Designing a minibinder against the Gnk2-homologous domain of cysteine-rich repeat secretory protein 8

A phenylalanine on a strand near the N-terminus stands out at this site on the target, the Gnk2-homologous domain of Arabidopsis thaliana cysteine-rich repeat secretory protein 8. The structures and effects described here were all computed, and none has been confirmed by experiment.

Target sequence: MATFCDDRLSDNFTQTSSYKANRETLLSSLRDRSSLGTYSNATIGLSPDTVYGMFLCRGDLTKTSCSDCVKTATLEITKNNNCTSRKTALIFYEECMVRYSNVSF

Starting minibinder, 83 residues: SWKLAKVPEGMTEKEFNRKAFRDMGRFAKILKSLAENEGDKDAAALLKQLKQTMIEIFDSFNQPKLIELVKAEDFDKAIELLS

Computed backbone of the complex, before any changes:
Amino acid sequence: MATFCDDRLSDNFTQTSSYKANRETLLSSLRDRSSLGTYSNATIGLSPDTVYGMFLCRGDLTKTSCSDCVKTATLEITKNNNCTSRKTALIFYEECMVRYSNVSF
Amino acid sequence: SWKLAKVPEGMTEKEFNRKAFRDMGRFAKILKSLAENEGDKDAAALLKQLKQTMIEIFDSFNQPKLIELVKAEDFDKAIELLS
């Protein structure tokens, strides 16, 4: 898997921020939606703490394989790495991808 | 600009970048097929955003040929170049 994030210093949030809480809610929503289809997006929270996110699975995956990949991806994208406190990140696996951002896409 | 968060043990950064960029190309190809063959408007919107993200990442990693291919939506050739 590969995780990418925006490296601008001004794009950080704190551990107690509303943005962090909204990101956690967003990632949970994507996990739930991955049981229903192979791609989706979600929007959580209000300005200036709005979080936008999406997942995409390979089209040849079963719903179970897609859901398992997205669950793993949404946990790994926030794990302790250089991108943990970034407002924008994305993670790629062979089976799926997950993205979140403070900018609509 | 974009940066890579972590390189797995036992893999060079160059190898890891190529694998990640190839996976991006595969996802773009899936979205393009959904948008064109199925008329999926959500997939079309996601493709537009993924293309822009790929261009930004490839620019950050000095990959002008891949940028050219993404702009042309030639994801097959982009994936082949990364193989």

That phenylalanine, target F4, was surrounded by binder W2 and L4 from a short strand, A20, F21 and M24 from helix 1, and I57 and F61 from helix 2. The binder's N-terminal segment paired with the backbone of target T3, C5 and D7. Each variant was made from the incumbent, the best design so far, and compared with it.

F27V, in helix 1, was predicted to impair binding. The binder's phenylalanine had rested against target L56, F92, E95, C96 and M97, whereas the variant could not be placed reliably. Valine probably lacked the reach for this patch, and its branched beta carbon suits a helix poorly.

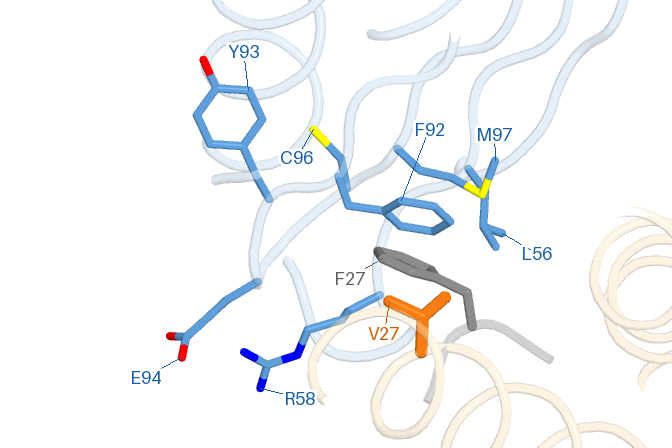
F27V, with the old side chain in gray, the new one in orange, and target residues including L56, F92 and M97 in blue. Here and below, any dashes link polar atoms that lie close in one sampled model; the description keeps to bonds found in a majority of the models.

I57T, in helix 2, ranked far lower. The isoleucine had lain against target F4, and no dependable arrangement emerged with threonine. Threonine is smaller and brings a hydroxyl that needs a partner, so it plausibly fitted badly in the hydrophobic cluster around that ring.

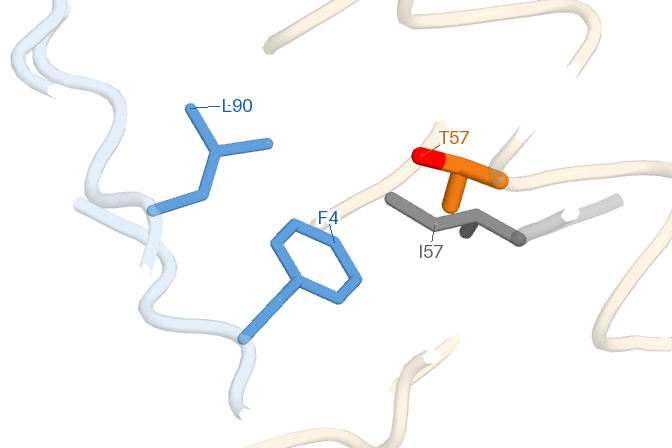
I57T beside target F4 and L90.

K3H, in the binder's strand, left predicted binding about the same. Histidine kept the backbone pairing with target C5 and the contacts with C5 and D7, adding another hydrogen bond to the C5 backbone. Strand pairing uses main-chain atoms, which may explain why either side chain served. The incumbent kept its lysine.

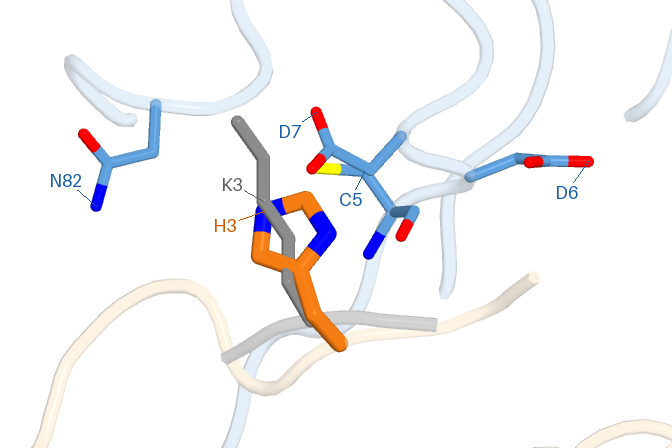
K3H with target C5, D6, D7 and N82.

F27I with L50Y was expected to give a weaker binder. Position 27 lost the ring that had met target L56 and F92, while binder L50, in helix 2, had no steady contact to lose. The variant's placement was uncertain. Isoleucine shares valine's branching, but the bulky tyrosine could also have been responsible.

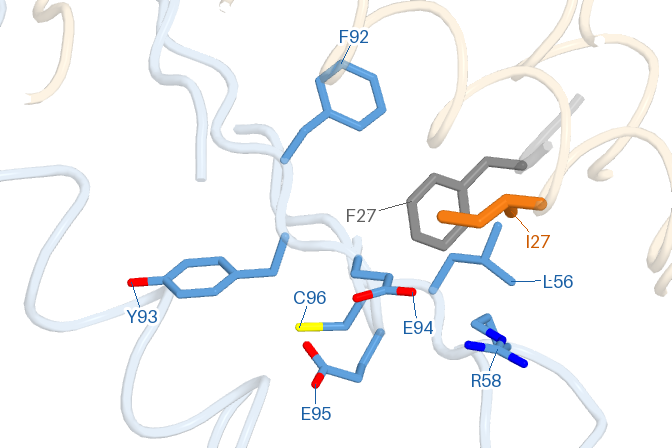
F27I among target residues including L56, R58 and F92.

A5G with K19R ranked about level with the incumbent and was not retained. In the loop after the binder's strand, glycine preserved the backbone bond to target T3 but gave up alanine's packing against T3, N81 and C83. In helix 1, arginine did not maintain lysine's salt bridge to target E94. Neither lost interaction seemed essential, although a new backbone hydrogen bond between binder L4 and target N82 may have compensated.

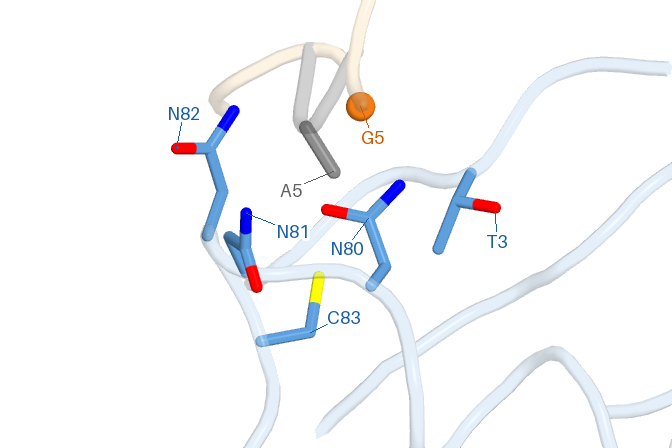
A5G near target T3 and the stretch from N80 to C83.

S1Y, at the binder's N-terminus, was computed to be unfavorable. Serine had paired with the backbone of target D7 and made a further hydrogen bond to that residue. With tyrosine the complex was poorly defined, so it is only an inference that a small polar group suited the aspartate better than a large ring.

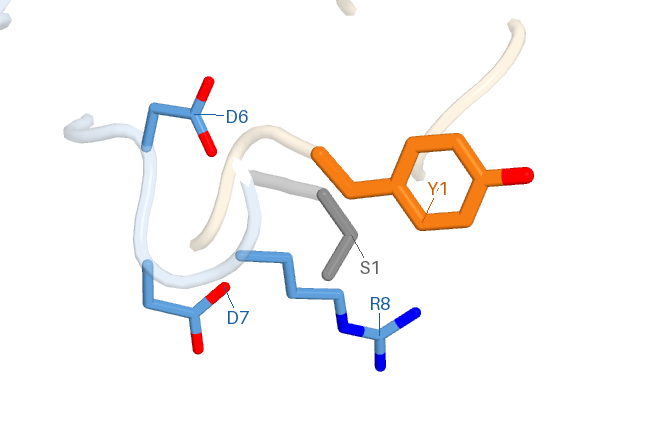
S1Y alongside target D6, D7 and R8.

A5H with F27E was predicted to bind far worse, and no trustworthy pose resulted. Glutamate put a charge where the binder's ring had met target L56, F92 and M97, a greasy setting in which shedding water would probably be costly. Histidine may also have crowded the space alanine had occupied beside target T3 and C83.

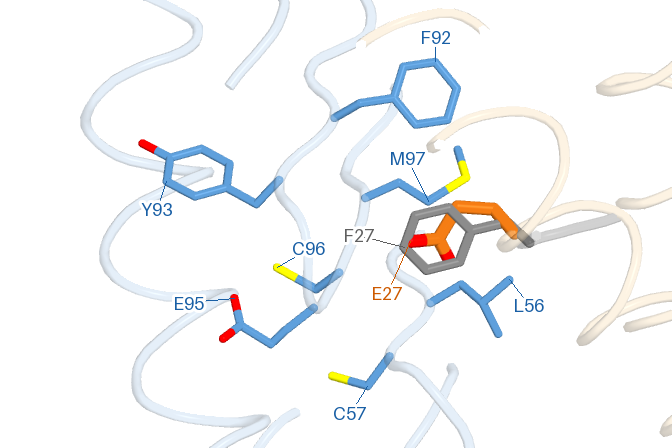
F27E with target residues including L56, F92, E95 and M97.

N17L with A20V, both in helix 1, was predicted to improve binding greatly and became the incumbent. Asparagine had made no steady target contact, but leucine reached target F4. Valine kept alanine's contact with that ring and added target A2. Fuller nonpolar enclosure of target F4 was the likely benefit, even though binder F21 lost its packing there. Neither mutation was tested alone.

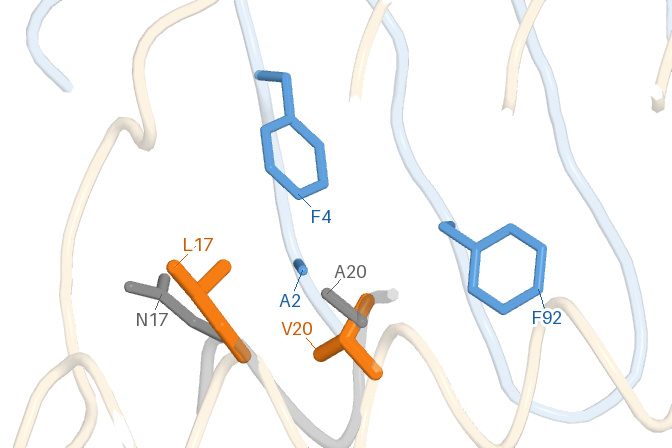
N17L and A20V with target A2, F4 and F92.

A5G with F16S made little predicted difference and was set aside. Glycine again held the backbone bond to target T3 without alanine's packing, and serine in helix 1 dropped phenylalanine's contact with target A2. Binder K6 picked up interactions with target M1, T3 and E76, which perhaps offset the losses.

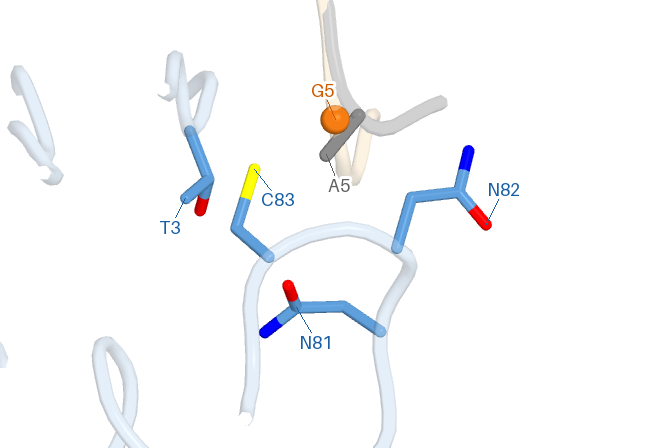
A5G next to target T3, N81, N82 and C83.

M24E with L50W ranked far lower. In helix 1, methionine had touched target F4 and F92, but glutamate kept only F92, and in helix 2 tryptophan lost the contact leucine had by then formed with target M97. The binder shifted, separating its V20 from target F4. A charge in the hydrophobic cluster, an oversized indole or both could have displaced it.

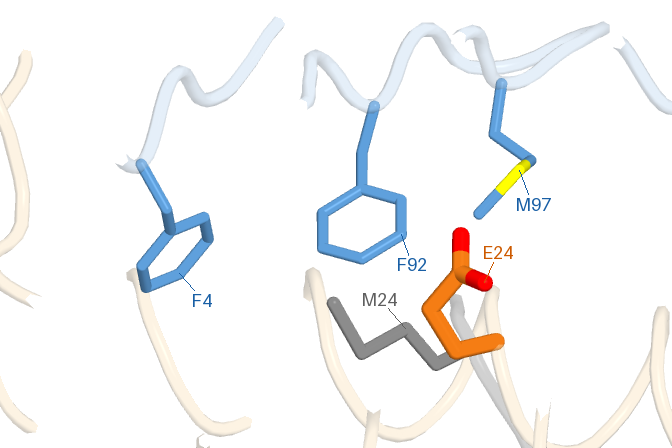
M24E amid target F4, F92 and M97.

L4S with F27V was expected to make a much weaker binder. The modelled binding mode changed: binder position 4 moved from target F4 to G59 and D60, and position 27 left the patch around target L56 and F92 for F4. Trimming hydrophobic anchors in both strand and helix probably left too little to hold the original orientation.

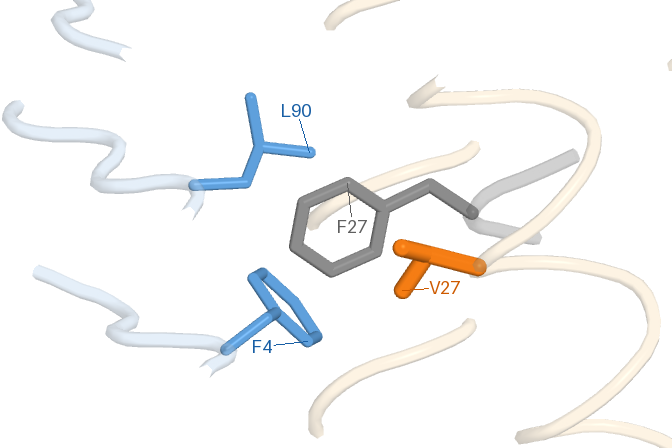
F27V with target F4 and L90, the old binder laid onto the new pose.

F27M with Q49E was computed to be favorable, and both mutations were carried forward. Methionine retained the ring's contacts with target R58, F92, E95 and C96, though not L56 or C57. In helix 2, glutamate gave up glutamine's hydrogen bond to the backbone of target F105 and only grazed Y39, M54 and L56. A flexible nonpolar chain apparently suited position 27, but the contacts did not explain the gain or show which mutation supplied it.

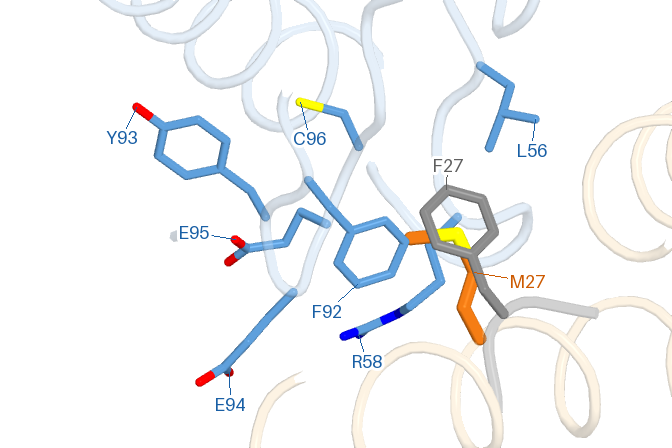
F27M against target residues including R58, F92, E95 and C96.

M27I was predicted to impair binding severely. Isoleucine still met target R58 and F92, but touched E94 in place of E95 and C96. Since the two side chains are similar in size and both nonpolar, shape was the likely cause, consistent with the earlier beta-branched variants at this position.

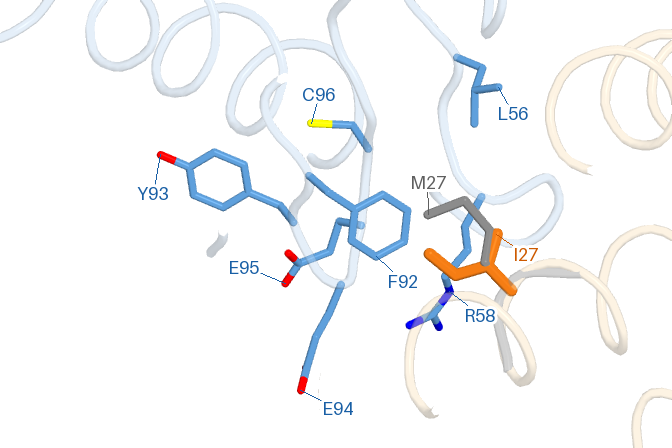
M27I with target L56, R58 and the stretch from F92 to C96.

F21V, in helix 1, ranked far below the incumbent. The binder's phenylalanine had only brushed target F4, and the variant had no reliable placement, so direct contacts did not account for so large a loss. The ring may have supported the binder's own fold or its neighbors at the interface.

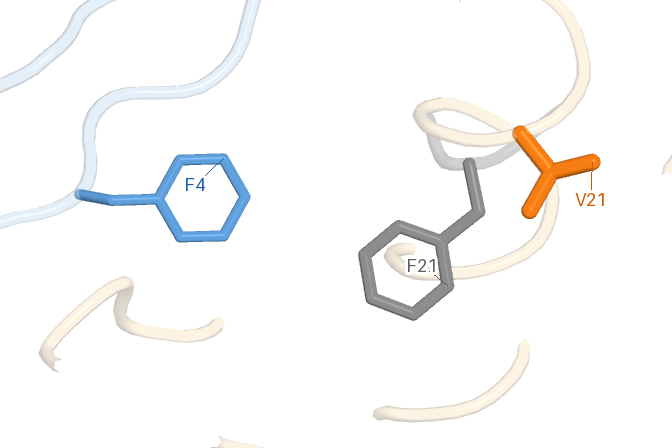
F21V near target F4, the variant laid onto the earlier design's pose.

L46G, in helix 2, was predicted to bind better and became the incumbent. Leucine had pressed against target Y39 and L56, which glycine scarcely reached. However, binder M27 and L31 gained contact with target L56, and binder I30 with target G59. Removing bulk may have let helix 1 settle closer, outweighing glycine's usual cost in a helix.

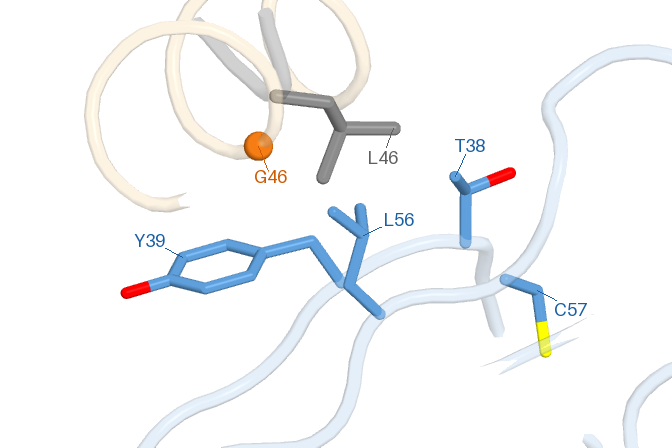
L46G facing target T38, Y39, L56 and C57.

W2F with G39N was computed to be roughly neutral, so the incumbent stayed. In the binder's strand, phenylalanine kept tryptophan's contacts with target F4, C5, T88 and L90 while losing A89 and R99. Binder position 39, in a loop, had no steady target contact either way. The smaller aromatic seemed to cover what mattered most.

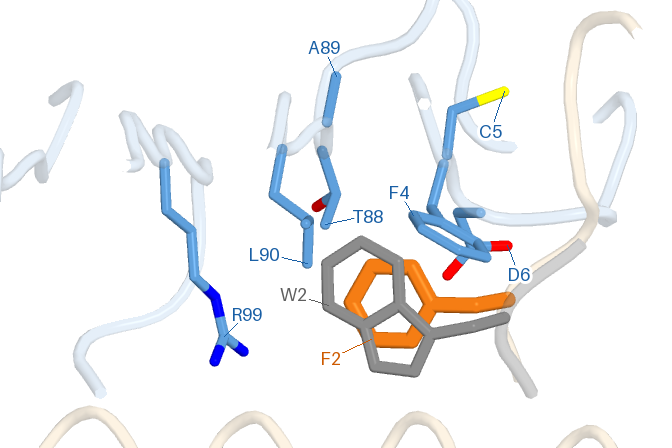
W2F with target residues including F4, C5, T88 and L90.

The best design overall carried N17L, A20V, F27M, L46G and Q49E. It was predicted to bind far better than the start, and its interface was modelled with confidence.

Final sequence: SWKLAKVPEGMTEKEFLRKVFRDMGRMAKILKSLAENEGDKDAAAGLKELKQTMIEIFDSFNQPKLIELVKAEDFDKAIELLS

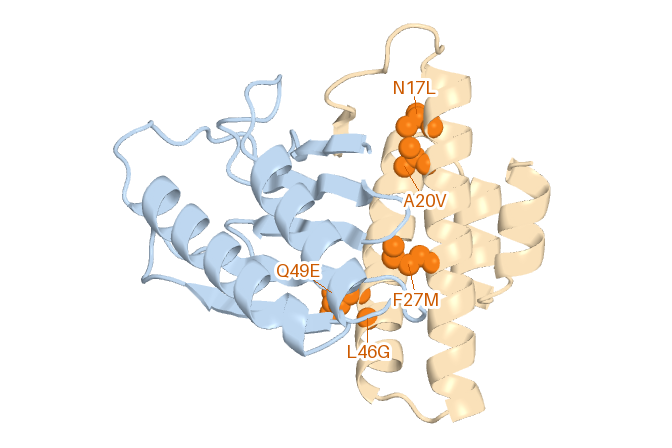
The whole final complex, with the target in pale blue, the binder in pale orange and side chains that differ from the start as orange spheres.

Taken together, the predictions favored a binder that paired with the target's N-terminal strand and enclosed target F4 in nonpolar side chains: an aromatic at binder position 2, along with L4, L17, V20, I57 and F61. They also favored keeping binder F21 despite its marginal contact, and serine over tyrosine at position 1. Binder positions 3, 5, 16 and 19 each tolerated a substitution.

At the patch around target L56 and F92, the predictions favored methionine or phenylalanine at binder position 27, with glycine preferred to leucine at position 46. They argued against beta branching at 27 and a polar side chain at 57. On the less certain evidence of paired mutations, they also argued against serine at 4, glutamate at 24 or 27, and large aromatics at 50.